# Fitting a helical minibinder to a HIT domain-containing protein

A protein surface that mixes oily side chains with charges and exposed backbone poses an awkward problem. A binder has to cover the nonpolar parts without stripping water from polar groups that it cannot partner. This site on a HIT domain-containing protein is such a surface, and much of it is built from loops.

Target sequence: MQGDTIFGKIVRGEIPTDFVYQDDLCVCIKDINPQAPVHLLVIPRKPIARLVDASPEDQALLGHLMLKAGEIARSAGCGDAFRLVINNGEQAGQTVFHLHLHILGNKVYTESGLGM

The starting minibinder, 70 residues long: SLKVLKVFLKHFKKAKKAKFKKEFRKAFSKLYKAVEKEMKKEGLSFKERKKVYELLMVSYYAGRAALPEQ

Folding the sequences together gives this model.
């Protein structure tokens, strides 16, 4: 059933969670296993399982997520340099099937470290 | 898997000793890594791993909610 993931429960308020940011379309929380000094998750309230499961009707929502990710990164002190990552599917490391964008900041990245 | 659960419980007991949210988050990061290592060692199916990740996330947010920021 869609919406029964942990992220579904968080966005519906069923699990008490501190939001770094929230609006009518999305929330932002800290990752429990940070891979960078700033590691945040931007999560749409709509329970889209994977990026590839989004439809054309989701275009405005996805645009909103991208814009908010930049604003949130700036507020977290890494607006000049951050990496935005979406893991799509199990083999790309997705473990919760509710779309979420990783903000990774305050870590120096290079092209050679793209997958690390 | 019973081995994965044992690893979880051992580290979760340590994480529950935290007095503040920041300490809990750091301790839980170690728990998360230990559980992931054990899941790979045990070769859990996708469905089994999904349940373990759900346990980790629920336990994190529930455990943290009871603690002050500082």
């Amino acid at each position: 059933m869609q919406g029964d993931t942990i992220f579904g429960k968080i966005v519906r308020g069923e699990i008490p969670t501190d939001f770094v940011y929230q609006d009518d379309l999305c929330v932002c929380i800290k990752d429990i296993n940070p891979q960078a000094p700033v590691h945040l998750l931007v999560i749409p309230r709509k329970p889209i399982a994977r990026l590839v499961d989004a439809s054309p009707e989701d275009q405005a929502l996805l645009g909103h997520l991208m814009l908010k990710a930049g604003e949130i990164a700036r507020s977290a002190g890494c607006g000049d340099a951050f990496r935005l990552v979406i893991n799509n599917g199990e083999q790309a490391g997705q473990t919760v099937f509710h779309l979420h964008l990783h903000i990774l900041g305050n870590k120096v990245y290079t092209e050679s470290g793209l997958g690390m | 898997s019973l081995k994965v659960l044992k690893v979880f419980l051992k580290h979760f007991k340590k994480a529950k000793k935290a007095k503040f949210k920041k300490e809990f988050r750091k301790a839980f990061s170690k728990l998360y890594k230990a559980v992931e290592k054990e899941m790979k060692k045990e070769g859990l199916s996708f469905k089994e791993r999904k349940k373990v990740y759900e346990l980790l996330m629920v336990s994190y947010y529930a455990g943290r909610a009871a603690l002050p920021e500082q």

Every structure and every change in binding described here is predicted, not measured. A script chooses each substitution and applies it to the best design so far. At the outset, the binder has no reliably modelled position on the target.

## Design 1: p.Tyr60Ile

The substitution p.Tyr60Ile, in the binder's third helix, is predicted to impair binding. It trades an aromatic ring and hydroxyl for a smaller, branched hydrocarbon. Neither version is placed reliably on the target, so no particular contact can be blamed. Tyr60 stays.

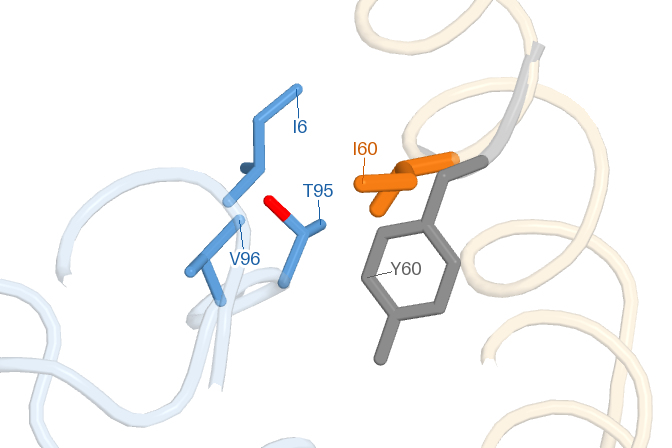
The binder's p.Tyr60Ile, with the old binder overlaid on the new pose, showing the old side chain in gray, the new one in orange and target Ile6, Thr95 and Val96 in blue. Only one of the repeated predictions is pictured each time, with dashes for its possible hydrogen bonds; the description keeps to bonds found in a majority of the models.

## Design 2: p.Tyr61Val

One residue along the same helix, p.Tyr61Val scores below the starting design and is dropped. Valine is nonpolar but has much less reach than tyrosine. Lost surface is a possible cause, though there is no dependable complex in which to check.

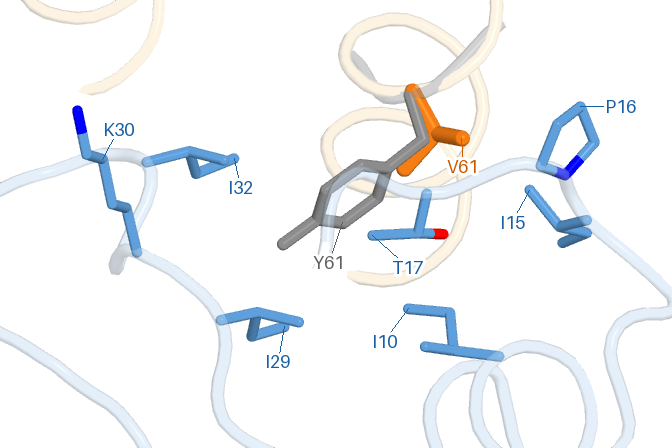
The binder's p.Tyr61Val, with target residues including Ile10, Thr17, Ile29 and Ile32.

## Design 3: p.Tyr61Ile

The substitution p.Tyr61Ile is predicted to be harmful. Isoleucine offers one more carbon than valine, but it is still far from a broad, flat ring. The binder's placement remains uncertain, and tyrosine is retained.

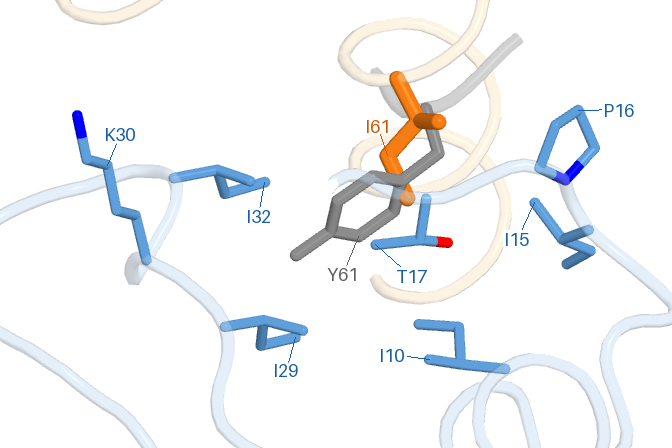
The binder's p.Tyr61Ile, with target residues including Ile10, Ile29, Lys30 and Ile32.

## Design 4: p.Tyr60Leu

Back at binder position 60, p.Tyr60Leu is predicted to be damaging and is set aside. Leucine generally suits a helix better than isoleucine, yet both lose to tyrosine. That hints that size or aromatic character matters here, although no trustworthy contacts are available to confirm it.

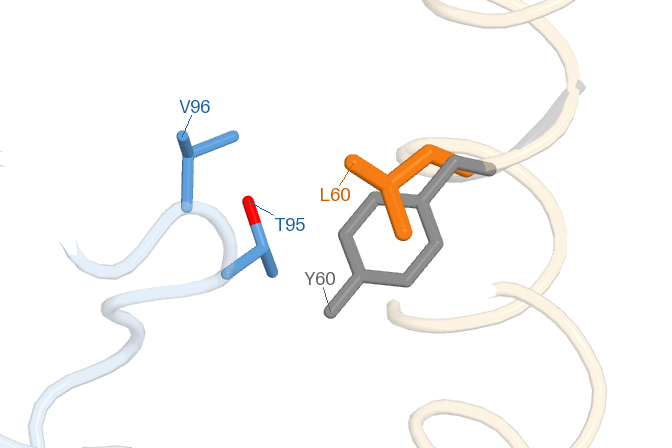
The binder's p.Tyr60Leu with target Thr95 and Val96, the old binder overlaid on the new pose.

## Design 5: p.Tyr61Ser

With p.Tyr61Ser, the binder scores below the start. Serine keeps a hydroxyl but holds it close to the backbone, with no ring in between. The docking is still unresolved, but a hydroxyl alone appears insufficient to replace Tyr61.

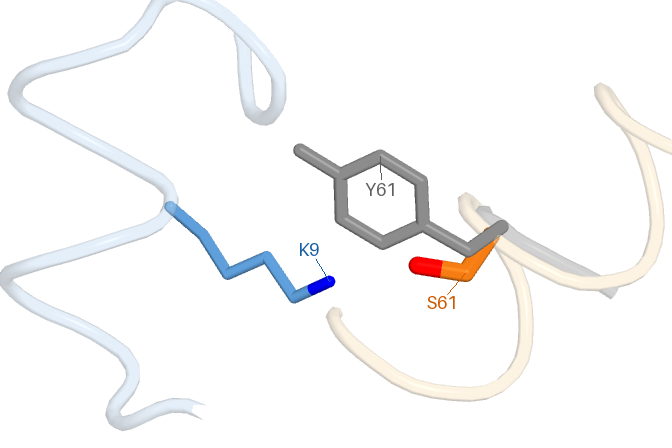
The binder's p.Tyr61Ser with target Lys9, the old binder overlaid on the new pose.

## Design 6: p.Tyr61Glu

Introducing a negative charge through p.Tyr61Glu is predicted to impair binding. Glutamate is flexible and costly to pull out of water, and it lacks tyrosine's aromatic face. Any of these could matter, as no clear binding arrangement emerges. The start remains the best design so far.

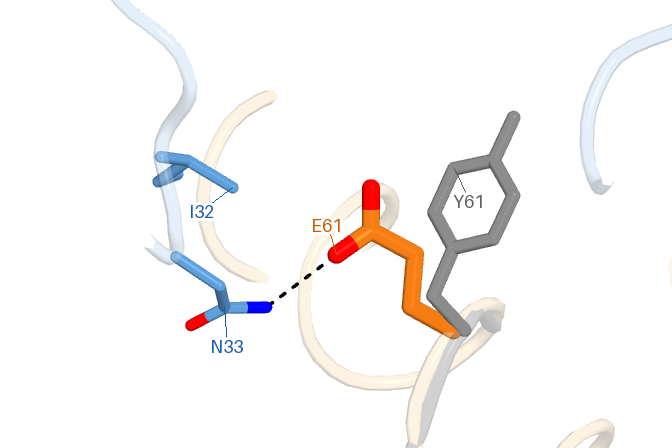
The binder's p.Tyr61Glu with target Ile32 and Asn33, the old binder overlaid on the new pose.

## Design 7: p.Tyr61Leu

The substitution p.Tyr61Leu is predicted to be harmful and is discarded, again without a reliable complex. Valine, isoleucine, serine, glutamate and leucine differ widely in polarity and helix preference. What they all lack is the large aromatic side chain, so its loss is the simplest inference.

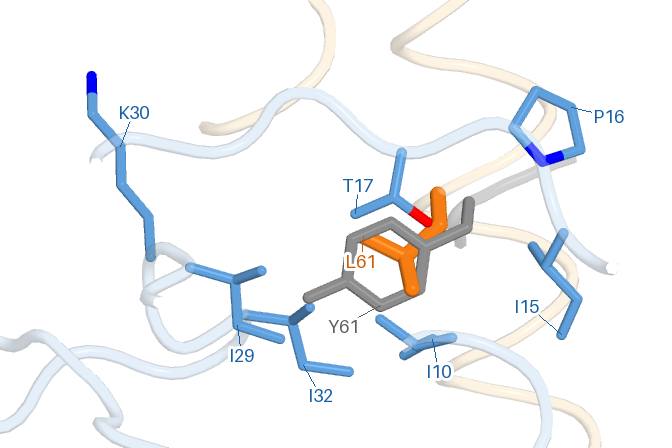
The binder's p.Tyr61Leu, with target residues including Ile10, Thr17, Ile29 and Ile32.

## Design 8: p.Met57Ile

A turn earlier in the third helix, p.Met57Ile is predicted to be tolerated, scoring about level with the start. A flexible nonpolar side chain becomes a stiffer one of similar size. Neither gives the binder a definite position, and with nothing gained, Met57 stays.

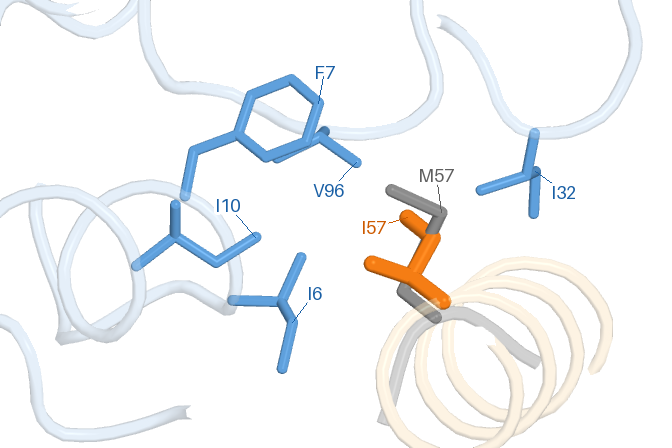
The binder's p.Met57Ile with target Ile6, Phe7, Ile10, Ile32 and Val96.

## Design 9: p.Met57Ala

Trimming the same side chain to a methyl group with p.Met57Ala is predicted to be harmless, but it brings no advantage and is not kept. This is weak evidence that the position is unimportant, because a binder without a settled interface may have little to lose.

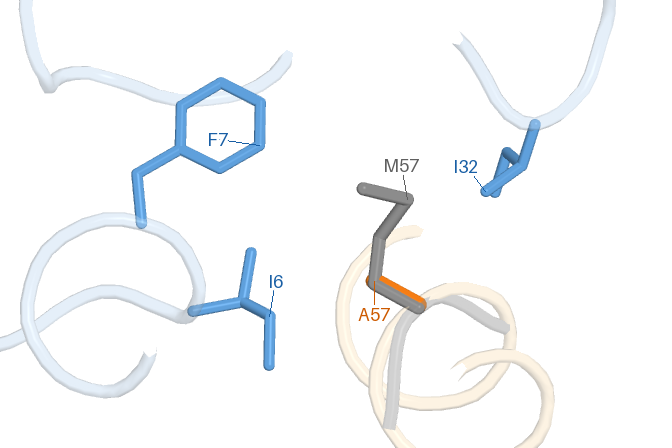
The binder's p.Met57Ala with target Ile6, Phe7 and Ile32.

## Design 10: p.Leu56Ile

The substitution p.Leu56Ile, also in the third helix, is predicted to improve binding. The binder now takes a credible position on the target, with its Ile56 just grazing target Ile32.

So light a touch hardly explains the gain. Moving the side chain's branch nearer the backbone may instead alter how the helix sits. Ile56 is carried forward into the best design so far.

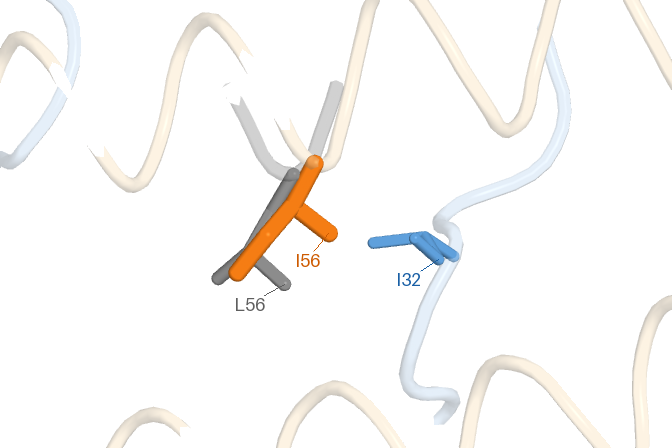
The binder's p.Leu56Ile with target Ile32.

## Design 11: p.Glu54Thr

On this background, p.Glu54Thr is predicted to be severely damaging. Binder Glu54, in the third helix, has no persistent target partner beforehand, yet with threonine the complex can no longer be modelled with confidence.

No broken contact accounts for this. Threonine removes a charge and is less favorable in helices, and either could contribute. Glu54 is retained.

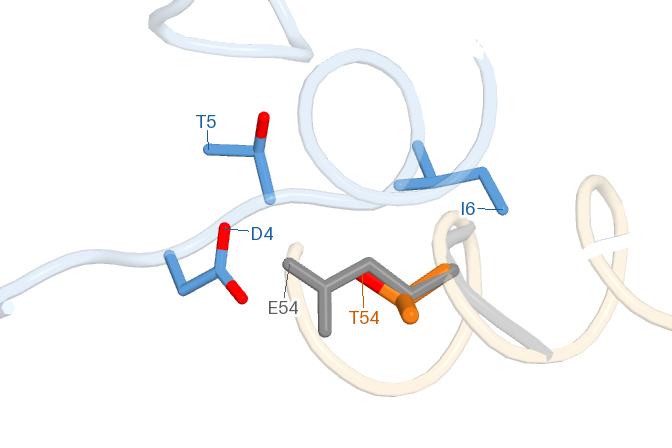
The binder's p.Glu54Thr with target Asp4, Thr5 and Ile6, the variant overlaid on the earlier design's pose.

## Design 12: p.Glu54Ile

The design carrying p.Glu54Ile scores far below the best design so far and is rejected. It too loses its defined placement. Isoleucine and threonine differ in polarity, but both are uncharged and branch at the beta carbon, so the pair cannot separate a need for charge from a need for good helix geometry.

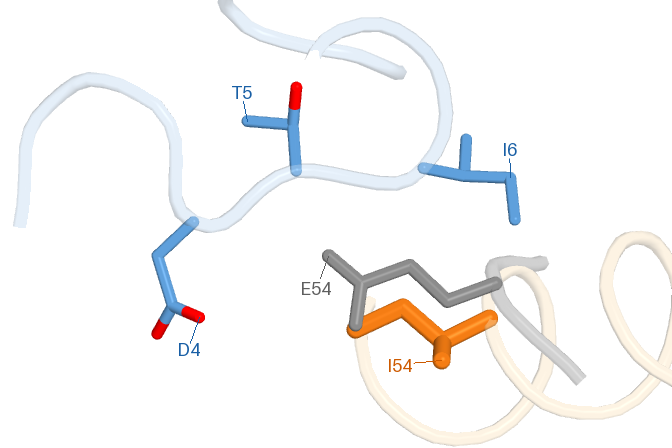
The binder's p.Glu54Ile with target Asp4, Thr5 and Ile6.

## Design 13: p.Arg64His

Further along the third helix, p.Arg64His is predicted to be advantageous. Binder Arg64 forms a salt bridge with target Asp18, but it also brings positive charge close to target Lys30. Histidine, shorter and mostly neutral, hydrogen-bonds to Asp18, plausibly keeping a useful partner while easing the repulsion.

Elsewhere, binder Arg25 stops resting against target Lys30 and Pro34 and loses its hydrogen bond to the backbone of target Asp31. The design comes out ahead despite these losses, and His64 is kept.

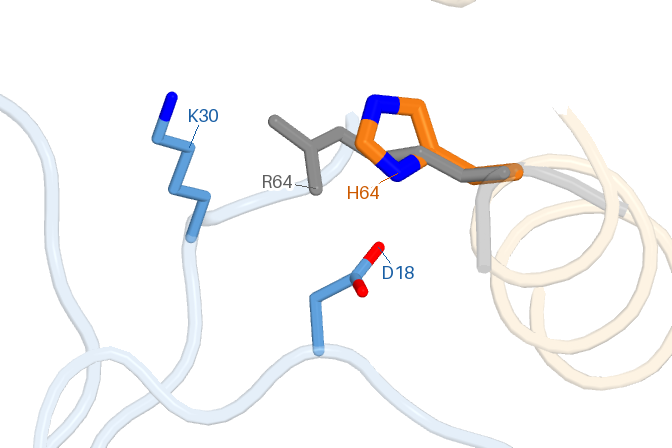
The binder's p.Arg64His with target Asp18 and Lys30.

## Design 14: p.Glu36Gln

In the second helix, p.Glu36Gln is predicted to be helpful. It replaces a carboxylate with a neutral amide of nearly the same shape. Neither residue makes lasting contact with the target, so the interface offers no direct explanation. Gln36 joins Ile56 and His64 in the best design so far.

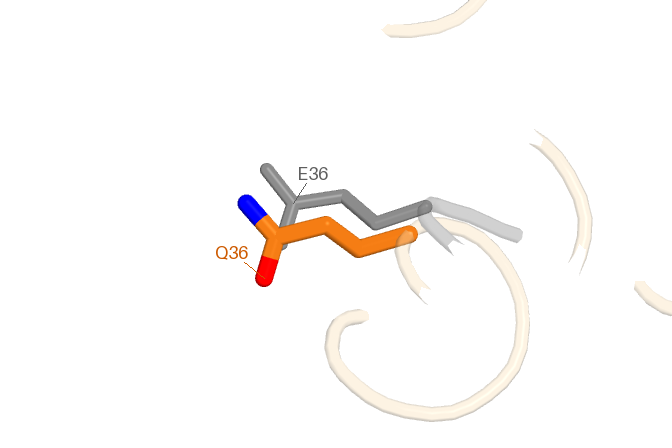
The binder's p.Glu36Gln, with no target residue near enough to draw.

## Design 15: p.Ile56Leu

Restoring the original residue with p.Ile56Leu scores above the best design so far, and leucine is carried forward. Like isoleucine, it only brushes target Ile32.

The differences lie elsewhere. Binder Met57 now nestles against target Phe7 and Ile32, the backbone of binder Ala65 hydrogen-bonds to target Asp18, and binder Arg25 no longer sits near the like charge of target Lys30. Since the opposite swap is favored in design 10, the preference at position 56 seems to depend on the rest of the binder, which now includes His64 and Gln36.

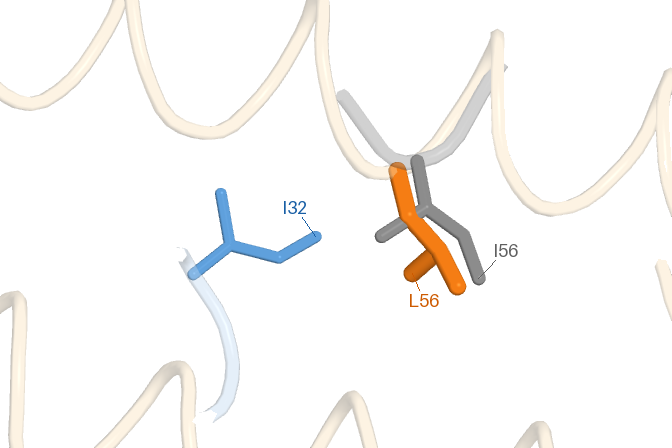
The binder's p.Ile56Leu with target Ile32.

## Design 16: p.Phe20Asn

In a binder loop, p.Phe20Asn is predicted to be tolerated, with little change either way. Exchanging an aromatic ring for a small amide is chemically drastic, but neither engages the target consistently, which may explain the indifference. Phe20 stays.

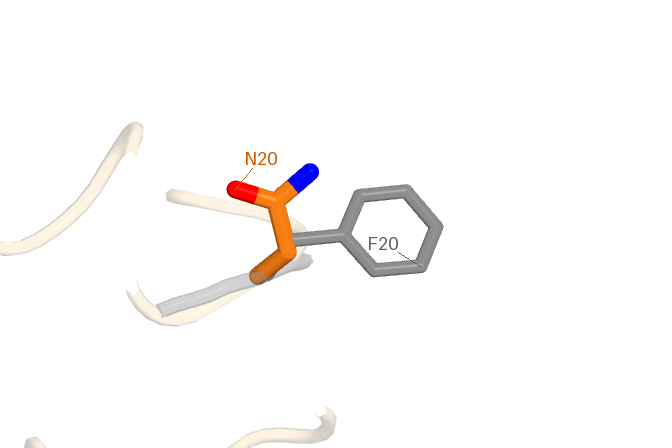
The binder's p.Phe20Asn, with no target residue near enough to draw.

## Design 17: p.Tyr61Ile

Applied to the current binder, p.Tyr61Ile is predicted to impair binding greatly. Binder Tyr61 lies against target Ile10, Thr17, Ile29 and Ile32 and hydrogen-bonds to the backbone of target Lys30. With isoleucine, the binder has no dependable placement at all.

Tyrosine probably suits this spot because it covers a broad, largely nonpolar patch while carrying a polar tip far from the helix. None of the replacements tried at this position combines that flat surface with that reach. Tyr61 is retained.

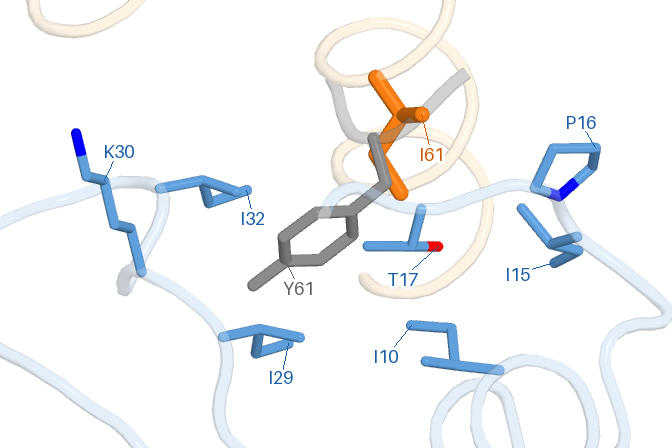
The binder's p.Tyr61Ile, with target residues including Ile10, Thr17, Ile29, Lys30 and Ile32.

## The resulting binder: p.Glu36Gln and p.Arg64His

Design 15 is the best overall. It scores far above the start, and its interface is predicted with confidence. Because position 56 returns to leucine, only p.Glu36Gln and p.Arg64His distinguish it from the starting binder.

Final sequence: SLKVLKVFLKHFKKAKKAKFKKEFRKAFSKLYKAVQKEMKKEGLSFKERKKVYELLMVSYYAGHAALPEQ

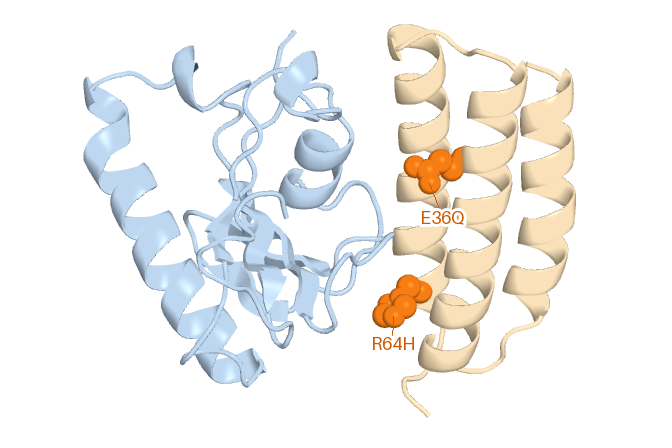
The whole final complex, with the target in pale blue, the binder in pale orange and the side chains from p.Glu36Gln and p.Arg64His as orange spheres.

## What this target wants from a binder

The predictions favor a nonpolar face on the binder's third helix, with tyrosine at position 61 as its best-supported anchor. Nearby, binder Met57 covers target Ile6, Phe7, Ile32 and Val96, while binder Val58 meets target Ile6 and binder Tyr60 meets target Ile32.

Other large side chains extend this face, although no substitution tests them. Binder Tyr32 lies against target Ile32 and Asn33, and binder Phe46 against target Glu90, Thr95 and Phe97. Binder Lys50 and Tyr53 rest on target Phe97 and Thr95, respectively.

Among the polar contacts, target Asp18 takes a salt bridge from binder Lys21 and hydrogen bonds from binder His64 and the backbone of Ala65, a small residue that also fits against target Pro16 and Thr17. Histidine is favored over arginine at position 64. Glutamate is favored at 54, where it pairs with target Lys9 in the final model, and glutamine at 36, for reasons the contacts do not reveal.

The predictions argue against replacing Tyr60 or Tyr61 with smaller, nonaromatic residues, against uncharged beta-branched residues at 54, and probably against positive charge beside target Lys30. At position 56, the choice between leucine and isoleucine is worth revisiting whenever the rest of the binder changes.